A histidine, set in a helix with a tyrosine close by on either side in the sequence, marks the site addressed here on a nitroreductase family deazaflavin-dependent oxidoreductase from Nocardiaceae. The binder is a helical minibinder of 63 residues. All structures, and every gain or loss in binding, are computed predictions that no experiment has checked.

Target sequence: MTIIGRVNHLASTHLAGRARAFSRFHQRRKAQGKGKLLDRFFGAPTFLLTVRGRKSGELRSVPLMLTRRGDDIVVCGSNGGSAKPPPWYLNLRDAGKAAVNVDGAQWEVTARNAEGAERDECWKLLNQTYPHFATYQKLTERVLPVVVLERVPVQH

Starting binder sequence: MSEEDKRQLKRLAREFAKTASLSVVMPFFFYMEQQGKLEKGLRNPDLLRKKFEKFKKVAEESR

Predicted structure:
């Protein structure tokens, strides 16, 4: 266990935070790794999104925080408040579809941006999962995209 | 990140945790990393302190 891991664990036990979030943060490769930063992001459950790369044509997988809305999944392209959208969002916007893996179950989804009242509802759910989506929105000039992932029915 | 940067991150995390919950401190460091500013800020910690105070204020106003 690294010295950073020990410190982060002690800080977590002193505060109401979670030890897993600190352990993940101090793991430089995980904190700086692409999709792996979201594996257990601040204790929130995650799922795996797989989408075709717009430039390469190759499938790309990224872990994202899991927010459920009925049978749909909702995600936010916050990129941690960065001025630029995350690559997975750009890929998803271009492809219009993806695959999701939730606890080992995999299915196909279509993707669409939420607007108006639907966006407001989804935004509340996202912030219940992770309240700092609202913090990031206030710290960035771009409107963070909210995407609804709708399950594609199995066809025969 | 150098070993000195890791030690500084530890010191600042402990410092910030005295005045905010980890549910604010950890998202702040993630925010700075995603801005591409964490390593530079670790070597200029007064800038991180200033940005953390703004982050706390915005986080509280968002609740």
């Amino acid at each position: 266990m690294t010295i950073i891991g020990r410190v982060n664990h002690l800080a977590s036990t002193h505060l109401a935070g979670r030890a897993r979030a600190f352990s993940r943060f101090h793991q430089r490769r995980k904190a700086q790794g692409k999709g792996k930063l979201l594996d257990r992001f601040f204790g929130a459950p995650t799922f795996l999104l797989t989408v075709r790369g717009r430039k390469s044509g190759e499938l790309r997988s990224v872990p994202l925080m899991l927010t459920r809305r009925g049978d749909d999944i909702v995600v936010c392209g916050s990129n941690g408040g960065s001025a630029k959208p995350p690559p997975w969002y750009l890929n998803l916007r271009d492809a219009g579809k993806a695959a999701v893996n939730v606890d080992g179950a995999q299915w196909e989804v279509t993707a669409r941006n939420a607007e108006g009242a639907e966006r407001d509802e989804c935004w509340k759910l996202l912030n219940q999962t992770y309240p700092h989506f609202a913090t990031y929105q206030k710290l960035t000039e771009r409107v963070l995209p909210v995407v609804v992932l709708e399950r594609v029915p199995v066809q025969h | 990140m150098s070993e000195e940067d890791k030690r500084q991150l530890k010191r600042l995390a402990r410092e910030f945790a005295k005045t905010a919950s980890l549910s604010v401190v950890m998202p702040f460091f993630f925010y700075m990393e995603q801005q591409g500013k964490l390593e530079k800020g670790l070597r200029n910690p007064d800038l991180l302190r200033k940005k953390f105070e703004k982050f706390k204020k915005v986080a509280e106003e968002s609740r």

In the starting model, binder helix 2 runs past the histidine, target H132, and reaches target F41, F42 and the loop from N79 to G81. Binder helix 4 lies against the target helix bearing T135, Y136, K138 and L139. Each mutant is made from, and compared with, the incumbent, the best design so far.

## Mutant 1: V24L

V24L, in helix 2, is predicted to destabilize the complex. The valine only grazes target H132, and the mutant cannot be placed reliably on the target. Leucine may fit poorly here, but so faint a contact explains little.

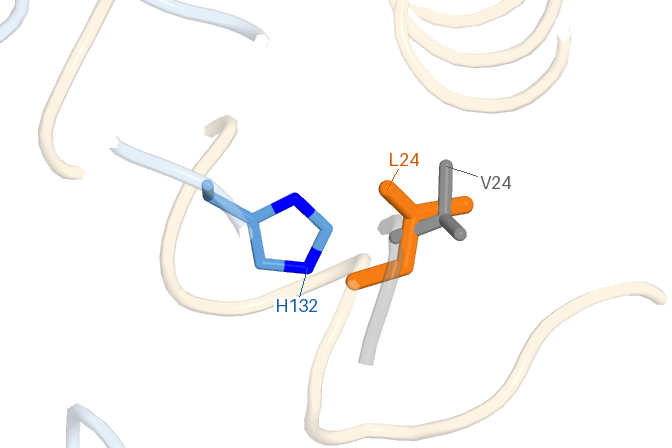
V24L is shown near target H132, with the old side chain gray, the new one orange and the target's residues blue. Dashes in these pictures mark polar contacts in a single prediction; the text follows the consensus of the predictions, so the two can differ.

## Mutant 2: L22E, P27S, L47M

Together, L22E and P27S in helix 2 and L47M in helix 4 are predicted to stabilize the complex, and all are carried forward. The binder shifts on the target. Where L22 rested on target L15, E22 forms a salt bridge with target R6 and a hydrogen bond to the backbone of I3, chemistry that suits an acid near the start of a helix. S27 keeps the proline's contact with target H132, leaves F42 and hydrogen-bonds to Y130. Position 47 makes no lasting contact in either form. Helix 1 now meets target V7, while binder M26 leaves target F42. No single substitution can be credited.

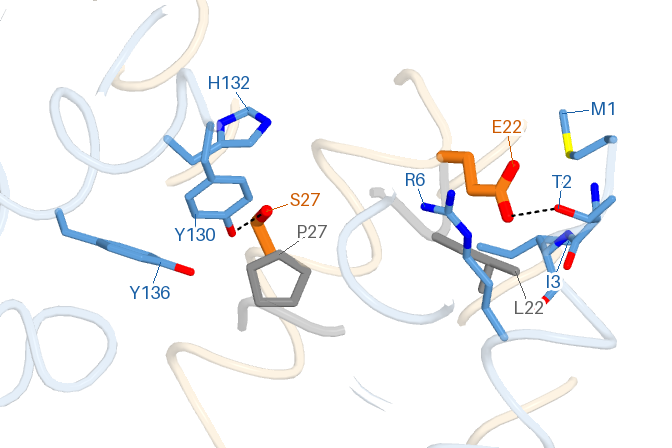
L22E and P27S are shown with target I3, R6, Y130 and H132.

## Mutant 3: A17W, S23Q, S62D

The combination of A17W, S23Q and S62D is predicted to destabilize the complex strongly, and yields no trustworthy pose. In the incumbent, A17 has no steady partner, S23 hydrogen-bonds to target H132, and S62 lies against target A134 and K138. Every replacement is larger, so crowding is plausible, though its source is unresolved.

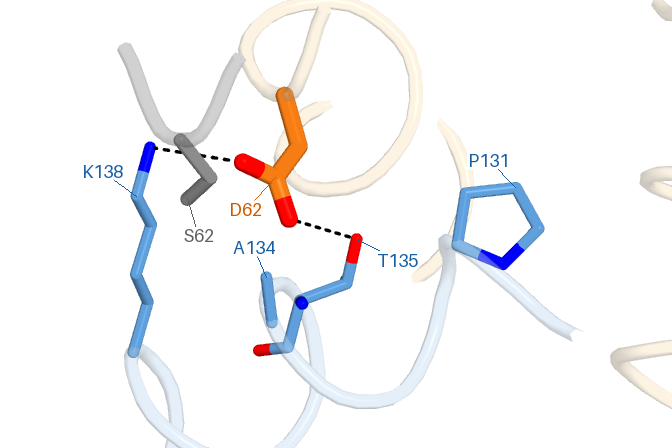
S62D is shown with target P131, A134, T135 and K138.

## Mutant 4: V25A, F30A, V58A

Trimming side chains with V25A, F30A and V58A is predicted to destabilize the complex greatly. On helix 2, V25 covers target I3, and F30 sits against target F41, F42 and G80; on helix 4, V58 meets target T135, K138 and L139. The mutant has no dependable placement, probably because both helices lose nonpolar surface at once.

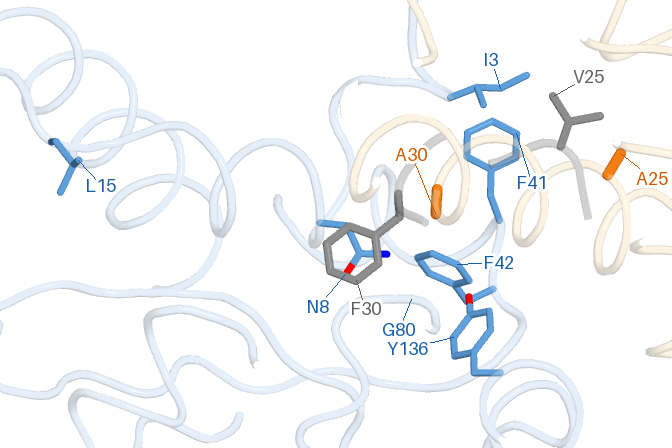
F30A and V25A appear with target I3, F41, F42 and G80.

## Mutant 5: V25P, F29Y, E33R

V25P, F29Y and E33R, all in helix 2, are predicted to destabilize the complex severely. Beforehand, V25 contacts target I3, F29 brushes target L10, and E33 hydrogen-bonds to the backbone of target A16. Proline could distort the helix, but without a credible pose the other substitutions remain suspects too.

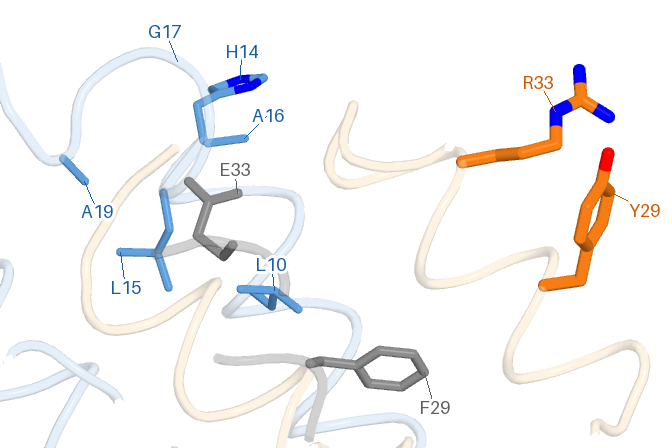
E33R and F29Y are overlaid on the earlier design's pose, near target L10, H14, L15 and A16.

## Mutant 6: K6L, R7E, K50R

With K6L and R7E in helix 1 and K50R in helix 4, the prediction is a large destabilization. Of the original residues only K6 steadily touches the target, at A11, and the mutant's placement is uncertain. Lost positive charge may matter, but the contacts do not account for so large an effect.

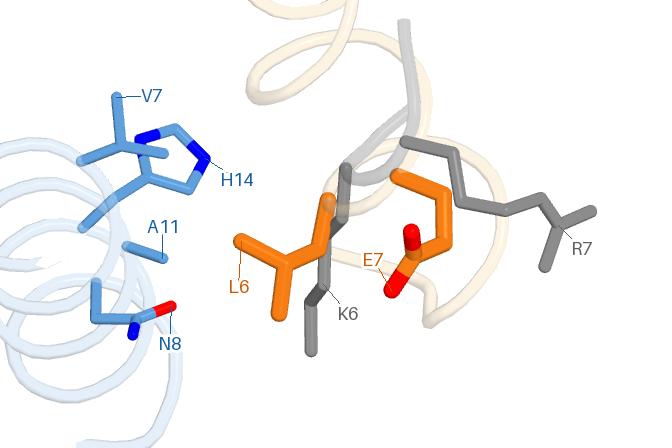
K6L and R7E are shown with target V7, N8, A11 and H14.

## Mutant 7: S27A, Q35N

The helix 2 pair S27A and Q35N is predicted to stabilize the complex, making this mutant the incumbent. A27 gives up the serine's hydrogen bond to target Y130, stays against H132, and bonds through its backbone to target Y136. N35 touches target S82, whereas Q35 had no steady partner. Binder S23 also regains a backbone hydrogen bond to target H132. Smaller side chains may let the helix seat more closely, although their contributions cannot be separated.

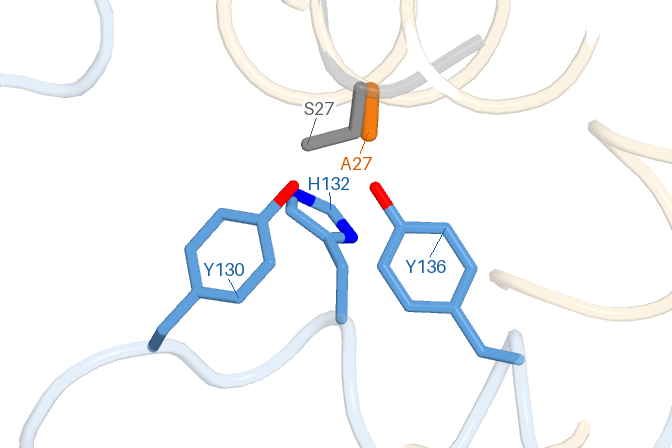
S27A is shown with target Y130, H132 and Y136.

## Mutant 8: K10E, N35Q, S62N

Introducing K10E, N35Q and S62N is predicted to destabilize the complex. E10 gains a hydrogen bond to target N8, and N62 adds one to target T135. However, Q35 scarcely reaches target S82, and binder E61 loses its backbone bond to target K138. The new bonds apparently fail to repay the losses, perhaps because polar groups must shed water to form them.

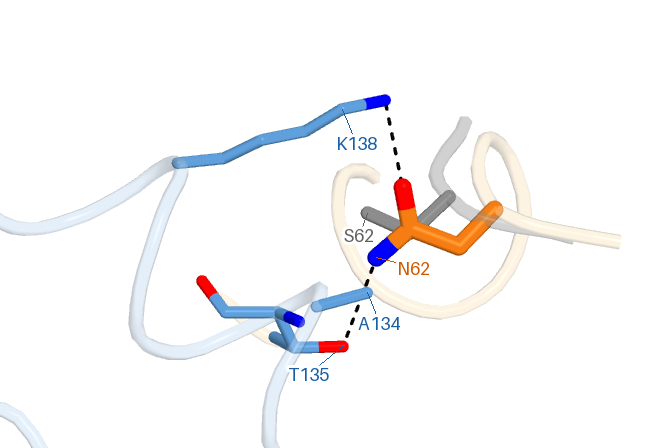
S62N appears beside target A134, T135 and K138.

## Mutant 9: Y31S

On its own, Y31S in helix 2 is predicted to destabilize the complex strongly. The tyrosine spans target G81, Y136 and L139, linking the loop and helix of the site. Serine finds a hydrogen bond to the backbone of target G80 but loses that packing, which suggests that the ring's broad surface is what counts.

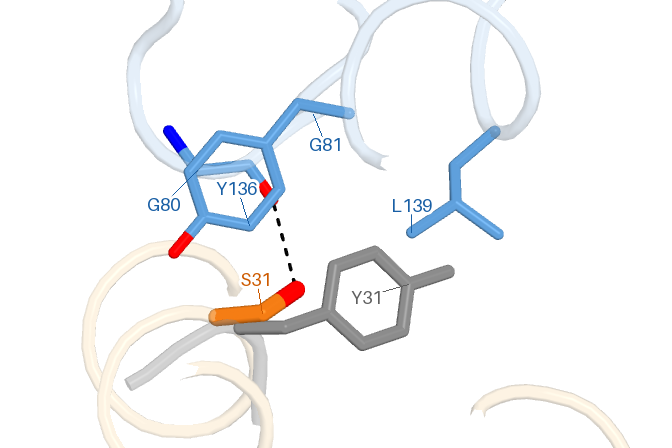
Y31S is shown with target G80, G81, Y136 and L139.

## Mutant 10: F55Y

Adding a hydroxyl in helix 4 through F55Y is predicted to destabilize the complex. The ring still rests on target T135, Y136 and L139 and gains a hydrogen bond to H132, while binder E39 loses contact with target H14. In this background, accommodating the hydroxyl may cost more than its bond returns.

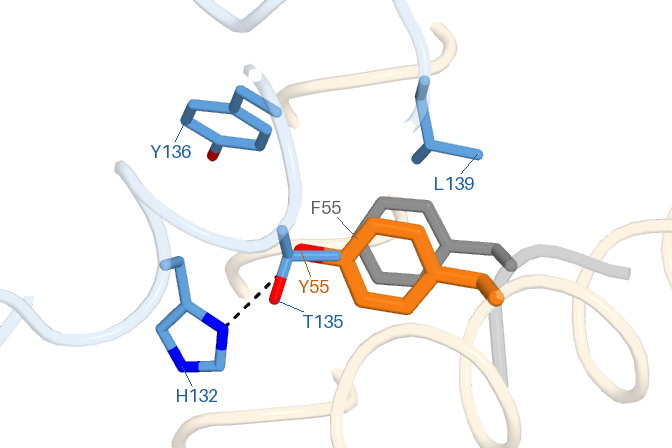
F55Y is shown with target H132, T135, Y136 and L139.

## Mutant 11: M26L, F55L, S62A

M26L, F55L and S62A are jointly predicted to destabilize the complex greatly, leaving no reliable pose. The incumbent's flexible M26 fits among target I3, R6, V7 and F41, where branched leucine may sit badly. The mutant also lacks the ring at 55 and the S62 hydroxyl that bonds to target K138, so the cause could be shared.

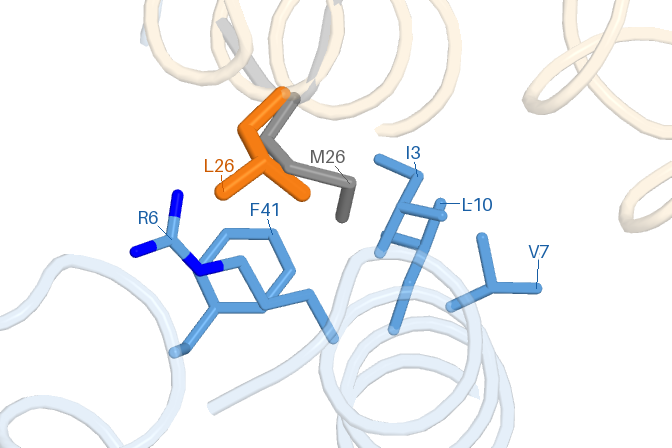
M26L is overlaid on the earlier design's pose, among target I3, R6, V7, L10 and F41.

## Mutant 12: V58H, A59V

For V58H with A59V, neighbours in helix 4, a large destabilization is predicted. V58 nestles against target T135, K138 and L139, and A59 touches T135. The mutant cannot be positioned with confidence; added bulk, or the polarity of histidine, may keep the helices apart.

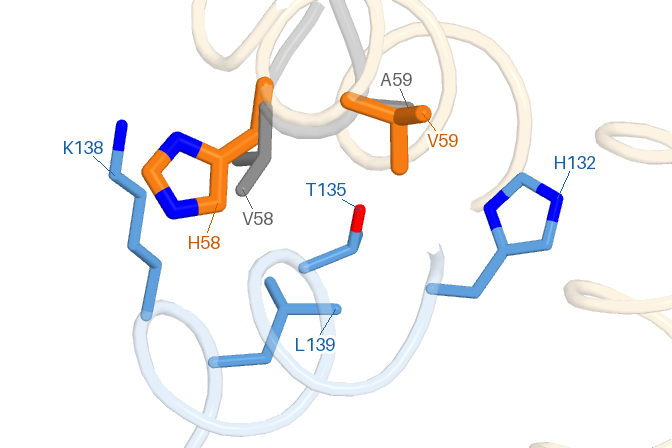
V58H and A59V are overlaid on the earlier design's pose, with target H132, T135, K138 and L139.

## Mutant 13: V58W

The single substitution V58W is predicted to destabilize the complex severely. No convincing pose emerges, and tryptophan is probably too large for the space valine fills among target T135, K138 and L139. Unlike the alanine and histidine mutants, this one isolates position 58 as sensitive.

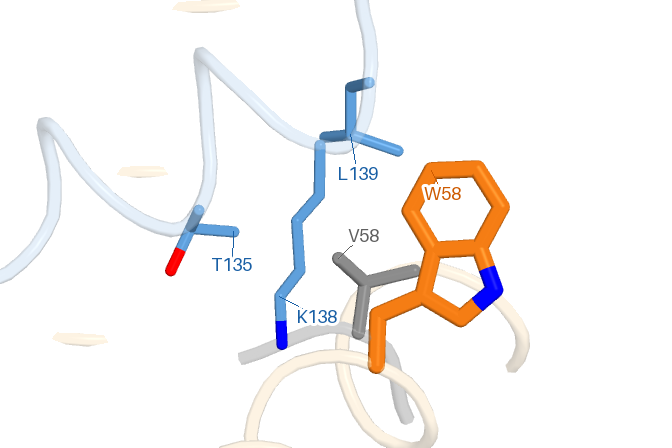
V58W is overlaid on the earlier design's pose, against target T135, K138 and L139.

## Mutant 14: K10R, R14Q, A59L

Combining K10R, R14Q and A59L is predicted to destabilize the complex strongly. In helix 1, K10 skims target I4, V7 and N8, and R14 leans on I4; in helix 4, A59 meets target T135. The new contacts cannot be modelled reliably. Both mutants that enlarge A59 fare badly, hinting at limited room, but neither tests it alone.

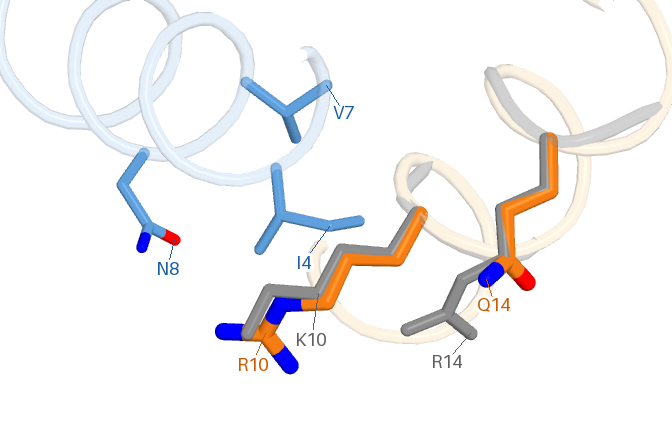
K10R and R14Q are overlaid on the earlier design's pose, near target I4, V7 and N8.

## Mutant 15: F55V

F55V is predicted to destabilize the complex greatly, and the binder no longer finds a well-defined position. Valine is nonpolar but probably too short to cover target T135, Y136 and L139 as phenylalanine does. The milder outcome with tyrosine supports a need for a ring here.

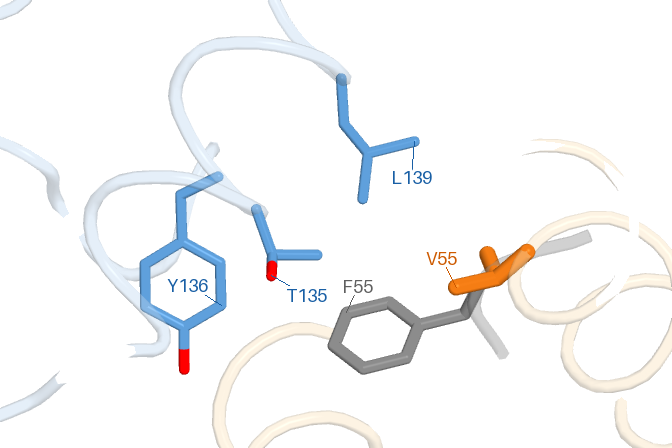
F55V is overlaid on the earlier design's pose, with target T135, Y136 and L139.

## Mutant 16: E33K

Reversing a charge in helix 2, E33K is predicted to stabilize the complex, and it joins the incumbent. E33 hydrogen-bonded to target H14, whereas K33 lies against target L10. Binder A13 and F29 gain packing on target V7, although F30 leaves target F41. Lysine's long hydrocarbon stem may suit the leucine. Positive charge alone is no guarantee, since arginine fared badly here, albeit alongside other substitutions.

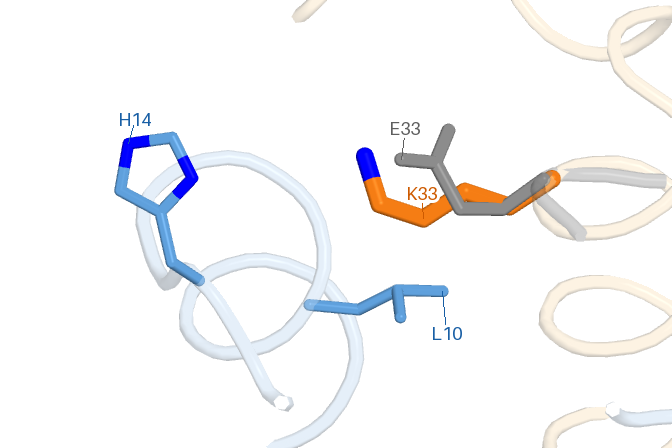
E33K is shown with target L10 and H14.

## Mutant 17: F29L, E61D

F29L with E61D is predicted to leave the stability of the complex essentially unchanged, so the incumbent stands. L29 keeps contact with target L10 but loses V7, as does binder A13. D61 retains the bond to target K138, as might be expected of one made through the binder's backbone.

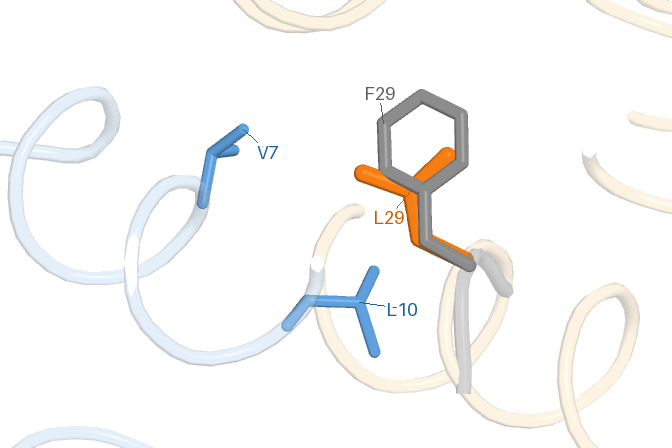
F29L appears beside target V7 and L10.

## Mutant 18: Q34I

Q34I, in helix 2, is predicted to destabilize the complex strongly. Isoleucine still touches target N79 and G80 but cannot make glutamine's hydrogen bond to N79, and binder F29 slips off target V7. This loop seems to need a polar partner as well as surface contact.

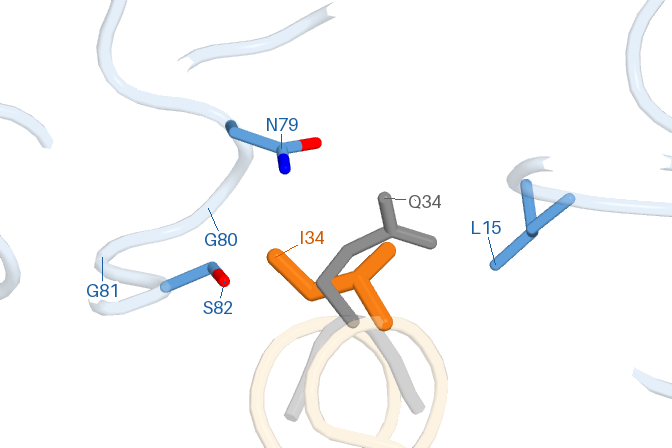
Q34I is shown with target L15, N79, G80, G81 and S82.

## Mutant 19: A27S, N35Q, F55Y

For A27S, N35Q and F55Y together, no appreciable change in stability is predicted, and none is adopted. S27 keeps alanine's contacts with target H132 and Y136, while Q35 only grazes target S82. Y55 packs as phenylalanine does, now without bonding to target H132. Since F55Y alone was unfavorable earlier, its effect appears to depend on context, and the contacts do not fully explain the tolerance.

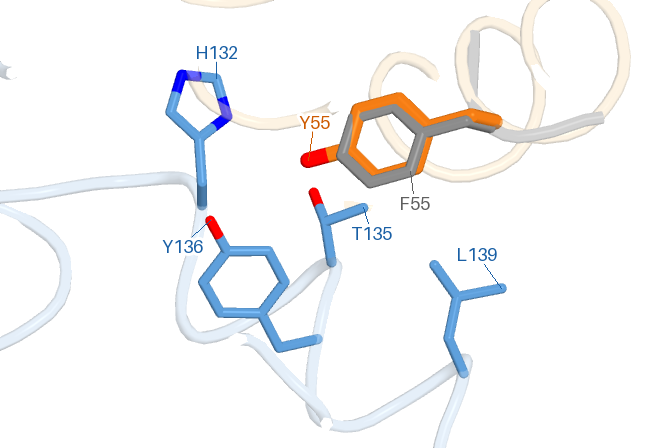
F55Y appears with target H132, T135, Y136 and L139.

## The resulting design and what the target favors

The best design is mutant 16, which differs from the start by L22E, P27A, E33K, Q35N and L47M. It is predicted to form a far more stable complex than the starting binder, and its interface is modelled with confidence.

Final binder sequence: MSEEDKRQLKRLAREFAKTASESVVMAFFFYMKQNGKLEKGLRNPDMLRKKFEKFKKVAEESR

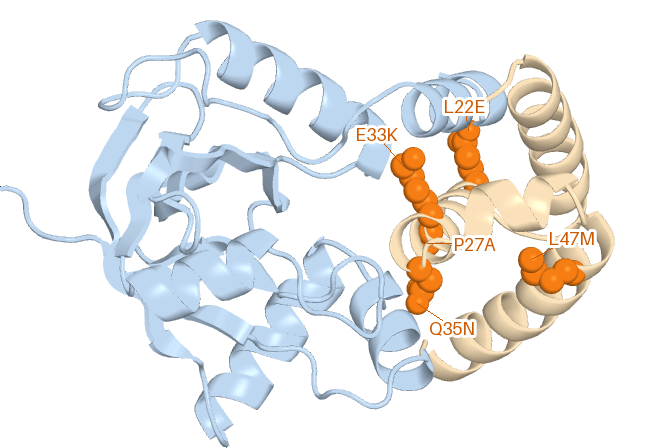
The whole final complex is shown with the target pale blue, the binder pale orange and the side chains that differ from the start as orange spheres.

The predictions favor an interface carried by binder helices 2 and 4. The clearest evidence, from single substitutions, supports aromatic rings at binder positions 31 and 55 against target Y136 and L139, a compact valine at 58, a hydrogen-bonding glutamine at 34 for target N79, and lysine over glutamate at 33 beside target L10.

Combined substitutions give more tentative support to an acid at binder position 22 facing target R6, a small residue at 27 beside target H132, asparagine at 35, and retention of the binder's nonpolar V25, M26 and F30. Positions 29 and 61 appear to accept conservative changes. The predictions disfavor shrinking the rings at 31 and 55, adding bulk at 24 or 58, making 34 nonpolar, and trading established packing for a new hydrogen bond.